# Designing a minibinder against the ribonuclease P protein component

The target is the ribonuclease P protein component from Saprospirales, the protein partner of the RNA enzyme that trims precursor tRNAs. The binder, a 91-residue minibinder, covers a surface that is both greasy and strongly basic.

Target sequence: MSGFTRQERLKSRKTIGRLMKEGHTYMAYPLRVSWLEGCDDAGGTQVAVSVPKRHFKTAVQRNRLKRRIREAYRLHKEEWYARLGDRPVSLMLMYIAKEELPYREIEAGIAKMIRKFSD

Starting binder sequence: MNFKFEHKGVTISVNVQRLENDDGSFVTSADLVLDLSDDDLIPLPTFMIDENGSEGYVLEDFYDEDAIELIKKLEINEELMRKIALEAINQ

Computed backbone of the complex, before any changes:
Amino acid sequence: MSGFTRQERLKSRKTIGRLMKEGHTYMAYPLRVSWLEGCDDAGGTQVAVSVPKRHFKTAVQRNRLKRRIREAYRLHKEEWYARLGDRPVSLMLMYIAKEELPYREIEAGIAKMIRKFSD
Amino acid sequence: MNFKFEHKGVTISVNVQRLENDDGSFVTSADLVLDLSDDDLIPLPTFMIDENGSEGYVLEDFYDEDAIELIKKLEINEELMRKIALEAINQ
């Protein structure tokens, strides 16, 4: 099974900045999905995961949510890459629900992300 | 929609979007970026507000130490970012 490697983590400040300034955004509740084609220095699709601090006050809770989102992404990664074809993207997954949802709801969000993706 | 704000000689760009859920409810988001140059962009937190006025933001969008130091030097804090986000949203 594919892992979530360091090359798959979006860390570039410049790329995240461009993604936030110019990216395409859509809803796949409980996720807000932002993406931008034309990835940078890694040469492949990269993903960043964000959890808002206002509703999730402890780092433990936020890290648990990030871990669940990354795991759901990892399990559906092959389907996502098939949807993208040969085009790398920079991807930001932002958790927007006001409470910590069960894993199956987060996974459904990833499935919606893939289904609703359009270029 | 994109908005620009000036703060201490630097530009803060704000991308505002209204995003609909499948049930017709919506979230308005403001993605803030410290826009230093064409090739030097620092993501700031994303501000979100739902249709009931519930607010959220993500501080972990700061990903390196020199960006964090610059943000502190420019006194870009949560109160300022919220003010700018709300001003852009209410345009």

On the target, the covered surface begins with the helix running from Arg13 to Glu22, where Ile16, Gly17 and Met20 offer nonpolar contact among Arg13, Lys14, Arg18 and Lys21. Beside it lie a strand with Thr25 and Met27, the nearby Arg32, and a second nonpolar patch formed by Pro52, Met92, Met94 and Ile96. Further lysines and arginines, including Lys53, Arg54, Lys112 and Lys116, ring the edges. The starting binder meets this with acidic residues at the rim and nonpolar ones toward the middle.

Everything here, structures and binding effects alike, is computed and would need experiments to confirm it. Each round is compared with the best design so far, and swaps are carried forward only when the text says so.

## Round 1: Q17D and D31A

This round makes Q17D on strand 2 and D31A on strand 3 of the binder. The interaction made by the Q17D and D31A variant is predicted to keep about the strength of the best design so far. Gln17 hydrogen-bonds to target Thr25, while Asp17 only rests against it. Asp31 touches Met20 and forms a salt bridge with Arg32; Ala31 keeps the Met20 contact alone. Binder Leu19 and Val27 pick up contacts with Tyr26 and Met27, which may offset the lost polar ones. Neither swap is kept.

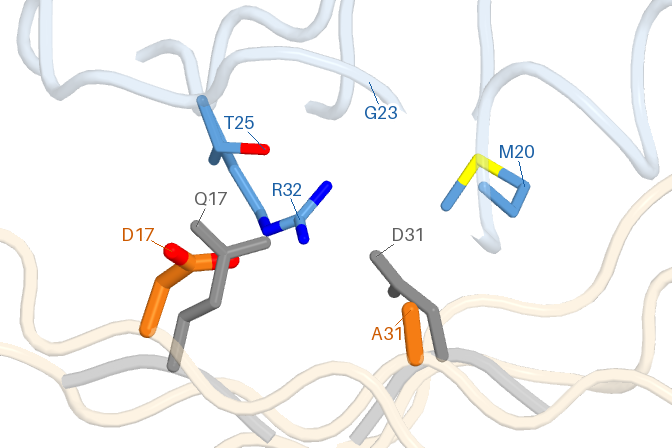
Close-up of Q17D and D31A near target residues Met20, Gly23, Thr25 and Arg32, with the old side chains in gray, the new ones in orange and the target's residues in blue. These views use one predicted model apiece and draw its polar contacts as dashes; the text counts only contacts that most of the models share.

## Round 2: V58Y and E60M

Here the swaps are V58Y, at the end of strand 5, and E60M, in the loop just after it. Together, V58Y and E60M are predicted to leave a stronger binder. Val58 already covers target Pro52 and Met94, and Tyr58 extends that contact to Ile96. Glu60 has no lasting contact, whereas Met60 settles against Met20 and Met94. The likely reason is added nonpolar and aromatic surface over a nonpolar patch, though the pair cannot be split into separate contributions. Both swaps are carried forward.

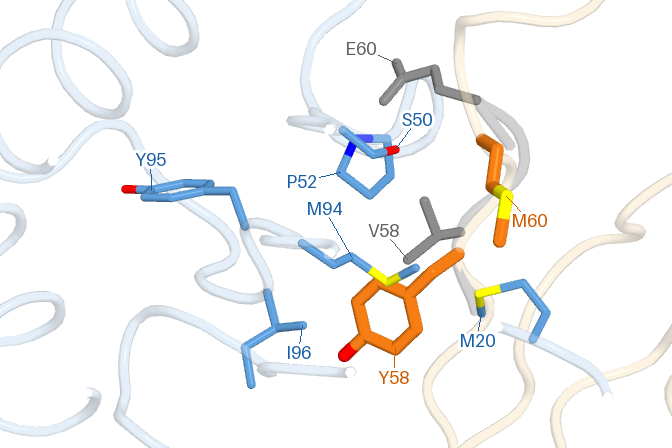
Close-up of V58Y and E60M near target residues Met20, Ser50, Pro52, Met94, Tyr95 and Ile96, with the old binder laid onto the new pose.

## Round 3: D39F and D66E

The next pair is D39F, in the loop before strand 4, and D66E, on helix 1. Introducing D39F and D66E into the binder is predicted to leave its affinity for the target about unchanged. Asp39 both touches target Lys14 and pairs with its charge; Phe39 keeps the touch but gives up the salt bridge. Asp66 only grazes Arg13, and Glu66 does not hold even that. A plausible reading is that the phenyl ring's contact with the lysine side chain makes up for the missing charge. The best design so far stands.

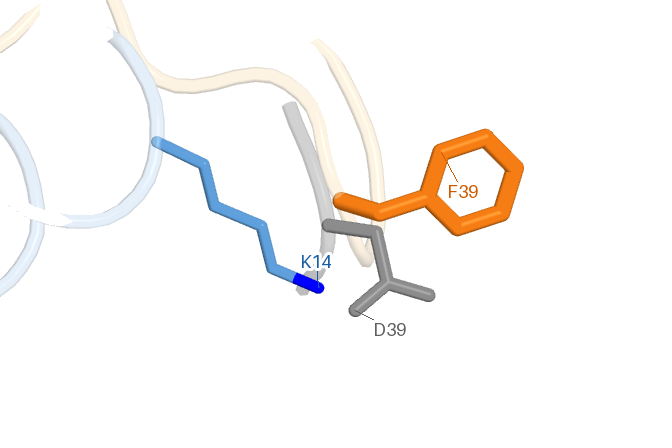
Close-up of D39F near target residue Lys14.

## Round 4: Q17E and L19S

Two strand 2 positions change together, Q17E and L19S. Their effect on target engagement is predicted to be reduced relative to the best design so far. Gln17 hydrogen-bonds to Thr25 and to the backbone of Gly23 and Thr25, but Glu17 only grazes Thr25. Leu19 spans Thr25, Met27 and Arg32, while Ser19 reaches Met27 alone. Binder Asn15 also loses its contacts with Lys21. Small, polar serine probably covers this nonpolar stretch poorly, but the two swaps are not tested apart. Neither is kept.

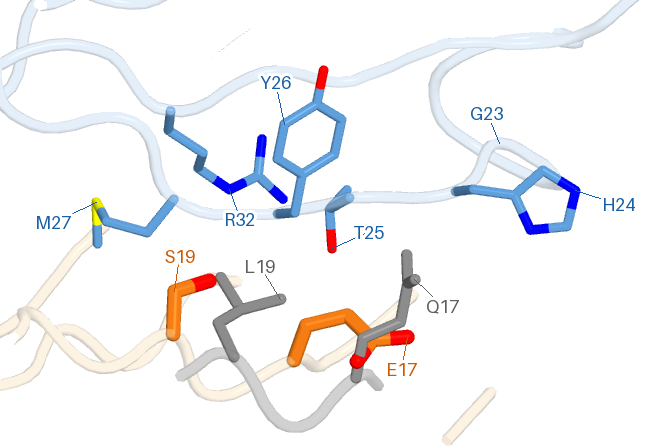
Close-up of Q17E and L19S near target residues Gly23, His24, Thr25, Tyr26, Met27 and Arg32.

## Round 5: V33I and E78D

This round tries V33I on strand 3 and E78D on helix 2. For V33I and E78D, the predicted effect is roughly neutral for binding. Ile33 covers the same target residues as Val33, Met20 and Lys21, and Asp78 keeps the salt bridge that Glu78 makes with Arg54. Both swaps preserve the character of the side chain, nonpolar in one case and acidic in the other, which fits the lack of change. The best design so far is retained.

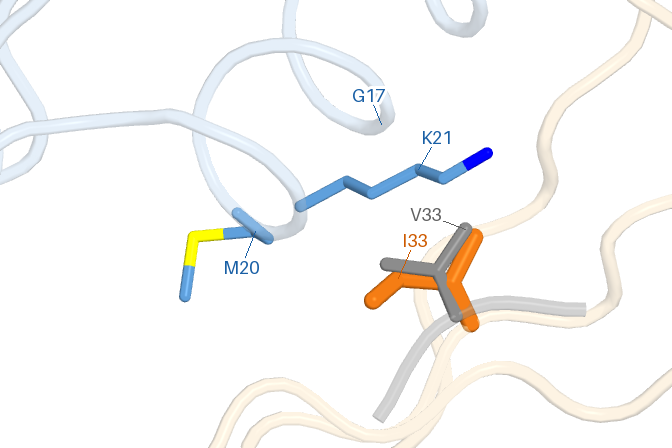
Close-up of V33I near target residues Gly17, Met20 and Lys21.

## Round 6: M48W and A67V

Now M48W on strand 4 is combined with A67V on helix 1. The binder bearing M48W and A67V is predicted to underperform the best design so far. Met48 lies against target Met27 and Arg32, and Trp48 has no lasting contact with either. Val67 touches Arg13 more firmly than Ala67 does, but elsewhere Phe62 comes away from Met92 and Glu78 loses its salt bridge with Arg54. Tryptophan may simply be too large for the space methionine fills. Both swaps are dropped.

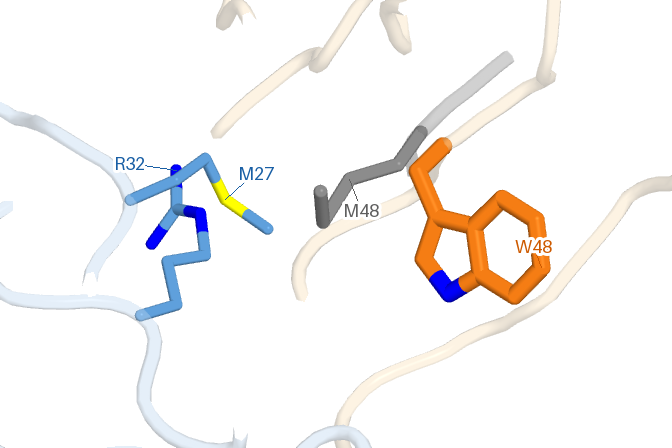
Close-up of M48W near target residues Met27 and Arg32.

## Round 7: Y58A and M60Q

Positions 58 and 60 change again, this time as Y58A and M60Q. The interaction made by the Y58A and M60Q variant is predicted to lose strength against the best design so far. Ala58 still touches Pro52 and Met94 but no longer reaches Ile96. Gln60 makes no lasting contact where Met60 covers Met20 and Met94, and binder Met48 also loses Met27 and Arg32. The likely cause is less nonpolar cover over a nonpolar patch, with the two swaps inseparable. Tyr58 and Met60 stay.

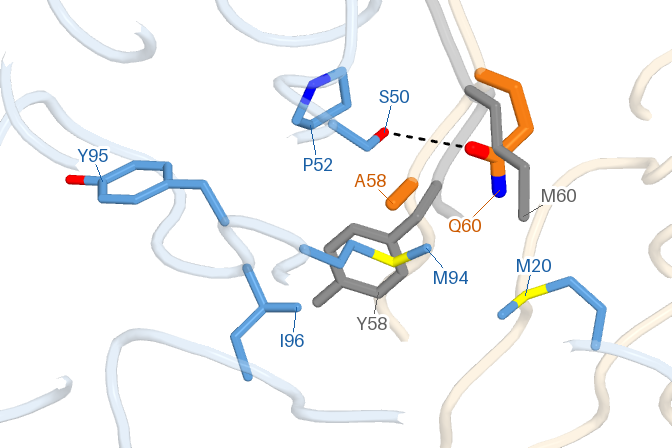
Close-up of Y58A and M60Q near target residues Met20, Ser50, Pro52, Met94, Tyr95 and Ile96.

## Round 8: N15Y and L41Q

The swaps are N15Y on strand 2 and L41Q on strand 4. N15Y and L41Q are predicted to leave a weaker binder. Asn15 hydrogen-bonds to the backbone of target Lys21 and Gly23; Tyr15 still rests against Lys21 but makes neither bond. Leu41 sits on Gly17 and Arg18, a contact that Gln41 reduces to a light brush with the helix. Asp35 also loses its salt bridge with Lys21. Lost hydrogen bonds and lost nonpolar contact could each contribute. Neither swap is carried forward.

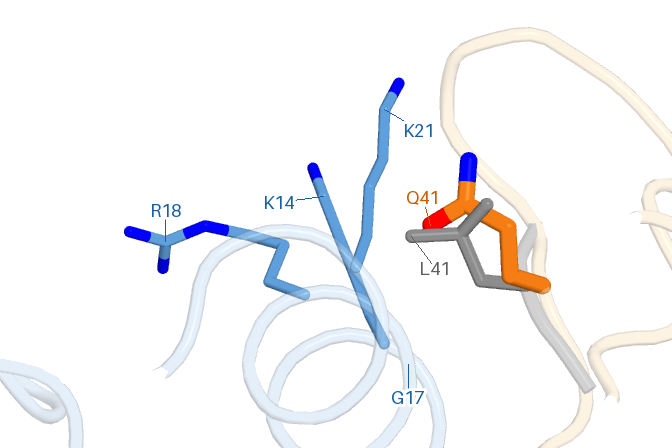
Close-up of L41Q near target residues Lys14, Gly17, Arg18 and Lys21.

## Round 9: D31Y and P43Q

This round pairs D31Y on strand 3 with P43Q on strand 4. Introducing D31Y and P43Q into the binder is predicted to decrease its affinity for the target by a large margin. Locally Tyr31 looks busy, touching Met20, Thr25 and Arg32 and hydrogen-bonding to Arg32, though the salt bridge from Asp31 is gone. Gln43 trades Gly17 for Met20 and keeps Ile16. Meanwhile Thr46 loses Met94, Met48 loses Met27, and Met60 loses Met20. Perhaps the bulky tyrosine crowds out its neighbors. The best design so far is unchanged.

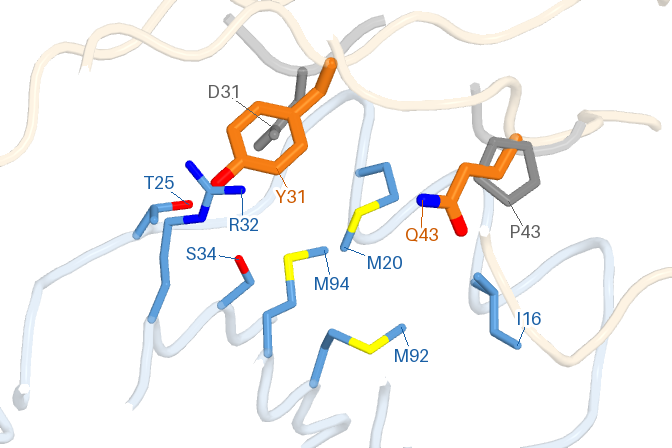
Close-up of D31Y and P43Q near target residues Ile16, Met20, Thr25, Arg32, Ser34, Met92 and Met94.

## Round 10: D22G and V33A

Next come D22G, in the loop after strand 2, and V33A on strand 3. Their effect on target engagement is predicted to be greatly reduced relative to the best design so far. Asp22 forms salt bridges with target Lys112 and Lys116, and Gly22 has no side chain with which to replace them. Val33 covers Met20 and Lys21, while Ala33 only grazes Gly17 and Met20. Charge and nonpolar bulk disappear together, so the size of each loss stays unknown. Both swaps are rejected.

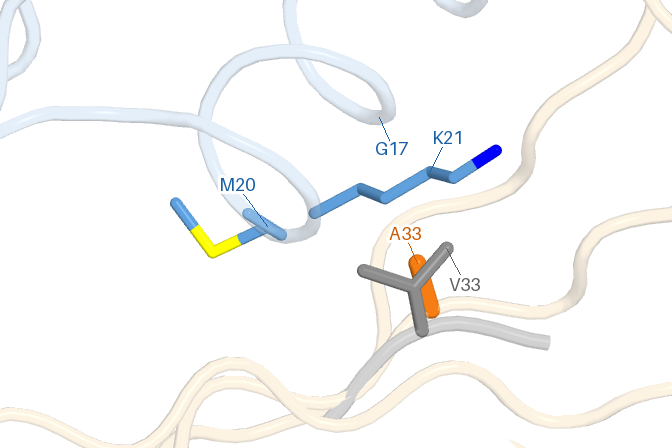
Close-up of V33A near target residues Gly17, Met20 and Lys21.

## Round 11: N15Q and D40N

The swaps are N15Q on strand 2 and D40N at the start of strand 4. For N15Q and D40N, the predicted effect is favorable for binding. Gln15 hydrogen-bonds to the backbone of target Met20 and Gly23 and touches both Lys21 and Glu22, where Asn15 bonds to the backbone of Lys21 and Gly23 and touches Lys21 only. Asn40 replaces a salt bridge to Arg13 with a hydrogen bond. Glutamine's extra length probably helps it reach more of the target, but the gain belongs to the pair. Both swaps are carried forward.

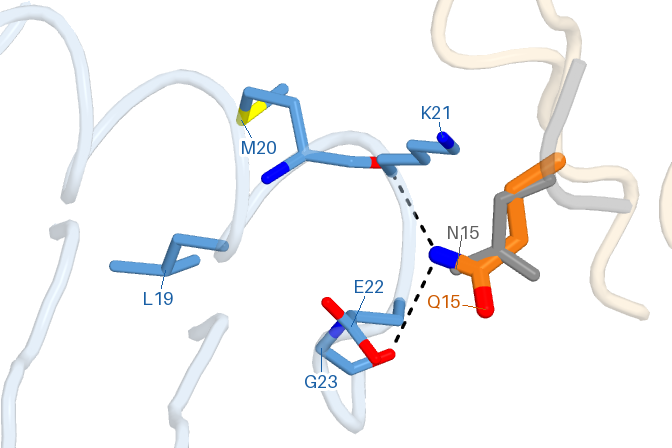
Close-up of N15Q near target residues Leu19, Met20, Lys21, Glu22 and Gly23.

## Round 12: N2Q and D64K

This round combines N2Q on strand 1 with D64K in the loop before helix 1. The binder bearing N2Q and D64K is predicted to perform about like the best design so far. Asn2 only grazes Lys21, and Gln2 gains a hydrogen bond to its backbone. Asp64 pairs with Arg13, whereas Lys64, carrying the same charge as the arginine, just brushes it. The new hydrogen bond may offset the lost salt bridge. The swaps are not kept.

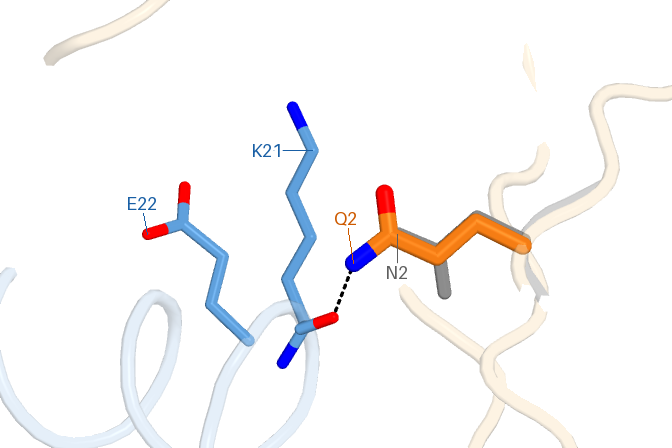
Close-up of N2Q near target residues Lys21 and Glu22.

## Round 13: V33L and D66N

Position 33 returns as V33L, alongside D66N on helix 1. The interaction made by the V33L and D66N variant is predicted to lose strength against the best design so far. Leu33 covers the same Met20 and Lys21 as Val33, so its own contacts do not explain the drop. Asn66 loses the salt bridge that Asp66 makes with Arg13, as expected for a side chain without charge. Gln15 also gives up its contacts with Met20, Lys21 and Glu22. Val33 and Asp66 remain.

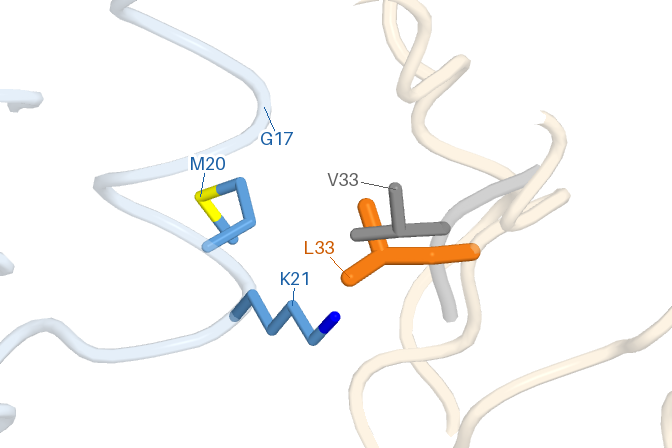
Close-up of V33L near target residues Gly17, Met20 and Lys21.

## Round 14: L19F and D64F

Here L19F on strand 2 joins D64F in the loop before helix 1. L19F and D64F are predicted to leave a weaker binder. Phe19 still covers Thr25 and Met27 and adds Tyr26, but loses Arg32. Phe64 rests against Arg13 without the salt bridge that Asp64 provides. Since round 12 tolerates losing that same bridge, the poorer fit of a ring at position 19 may matter more, though this pair cannot show it. Neither swap is kept.

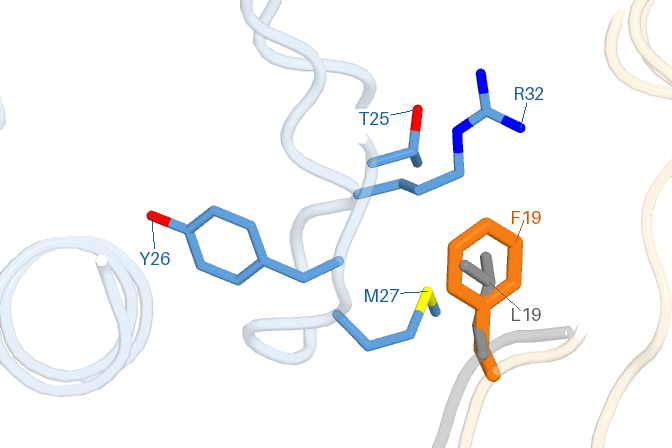
Close-up of L19F near target residues Thr25, Tyr26, Met27 and Arg32.

## Round 15: Q17S and F62Y

The pair is Q17S on strand 2 and F62Y in the loop after strand 5. Introducing Q17S and F62Y into the binder is predicted to leave its affinity for the target about unchanged. Ser17 only grazes Thr25, losing the hydrogen bonds that Gln17 makes there and to the backbone of Gly23. Phe62 covers Ile16, Ser50 and Met92, while Tyr62 turns up against Arg13 instead. Asp61 also leaves Lys53. The listed contacts mostly shrink, so they do not explain why the prediction holds steady. The best design so far stands.

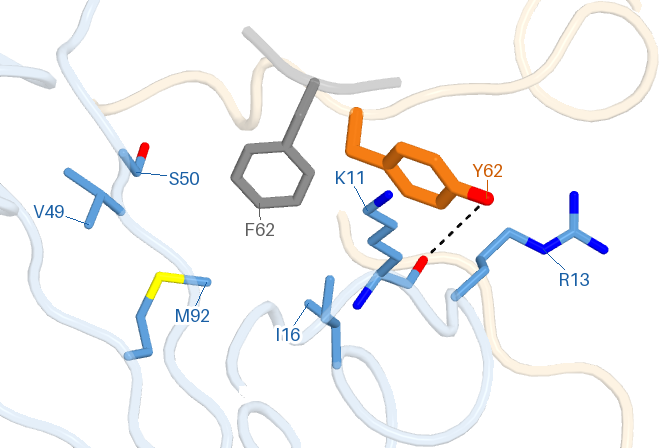
Close-up of F62Y near target residues Lys11, Arg13, Ile16, Val49, Ser50 and Met92.

## Round 16: T46I and M60D

This round makes T46I on strand 4 and M60D in the loop after strand 5. The effect of T46I and M60D on target engagement is predicted to be comparable to the best design so far. Ile46 extends Thr46's contact with Met94 to Met20 and Arg32. Asp60 gives up Met20 and Met94 but bonds to Ser50 and forms a salt bridge with Lys66. New nonpolar contact at 46 and new charge pairing at 60 plausibly balance the loss of methionine. Neither swap is carried forward.

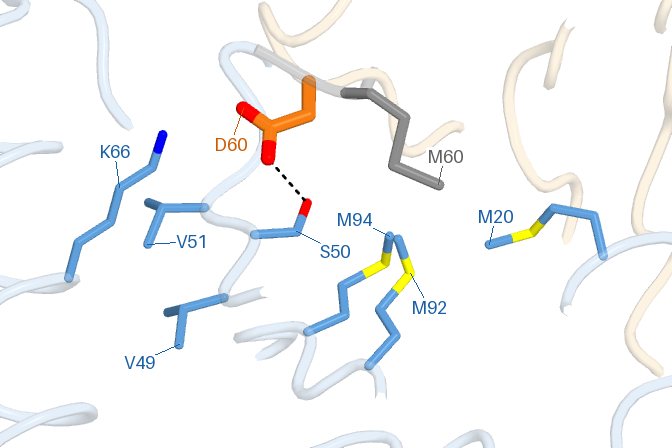
Close-up of M60D near target residues Met20, Val49, Ser50, Val51, Lys66, Met92 and Met94.

## Round 17: D35E and T46I

T46I appears again, now with D35E on strand 3. For D35E and T46I, the predicted effect is roughly neutral for binding. Glu35 keeps the salt bridge that Asp35 makes with Lys21, as its matching charge would suggest. Ile46 again reaches Met20 and Arg32 as well as Met94, but Met48 loses Met27, which may cancel the benefit. The best design so far is left as it is.

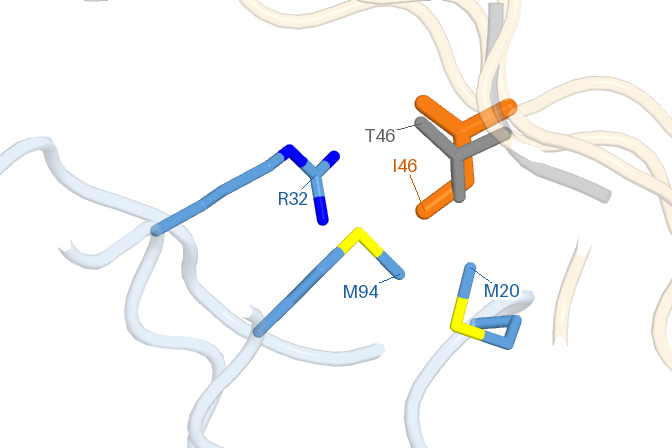
Close-up of T46I near target residues Met20, Arg32 and Met94.

## The resulting design

The overall best is the design from round 11, which carries N15Q, D40N, V58Y and E60M. It is predicted to bind far better than the starting design, with a confidently modelled interface.

Final binder sequence: MNFKFEHKGVTISVQVQRLENDDGSFVTSADLVLDLSDDNLIPLPTFMIDENGSEGYYLMDFYDEDAIELIKKLEINEELMRKIALEAINQ

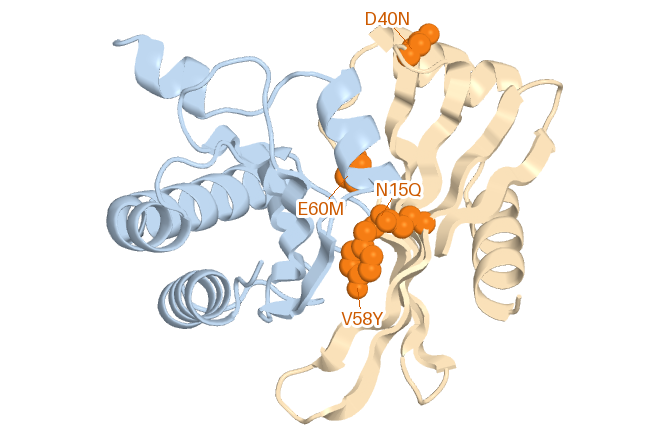
The whole final complex, with the target in pale blue, the binder in pale orange and the side chains that differ from the start shown as orange spheres.

## What this target wants from a binder

The predictions favor nonpolar side chains over the target's methionine-rich center. Tyr58 and Met60 cover Met20, Pro52, Met94 and Ile96, and the pair looks better than either valine with glutamate or alanine with glutamine. Position 60 is not strictly nonpolar, since aspartate is tolerated there beside T46I. Leu19 and Met48 look best left alone: serine or phenylalanine at 19, and tryptophan at 48, all appear in weaker pairs. At 33, valine and isoleucine do well, while alanine and leucine fall in losing pairs. Leu41 also seems worth keeping.

Around the rim, the basic residues call for acids. Asp22 faces Lys112 and Lys116, Asp35 faces Lys21, and Glu78 faces Arg54; at the last two, swapping one acid for the other costs little. Not every charge is essential. Asp31, Asp39 and Asp64 each have a replacement that is tolerated in its pair, and Asn40 sits in a winning one. On strand 2, Gln15 suits the exposed backbone at Met20 and Gly23, while position 17 is more forgiving.

What to avoid is bulk where the fit is already close, as with tyrosine at 31 or tryptophan at 48, and removing charge and nonpolar cover together, as in D22G with V33A. Because every round changes two residues, these remain leanings about single positions, and testing the swaps one at a time would sharpen them.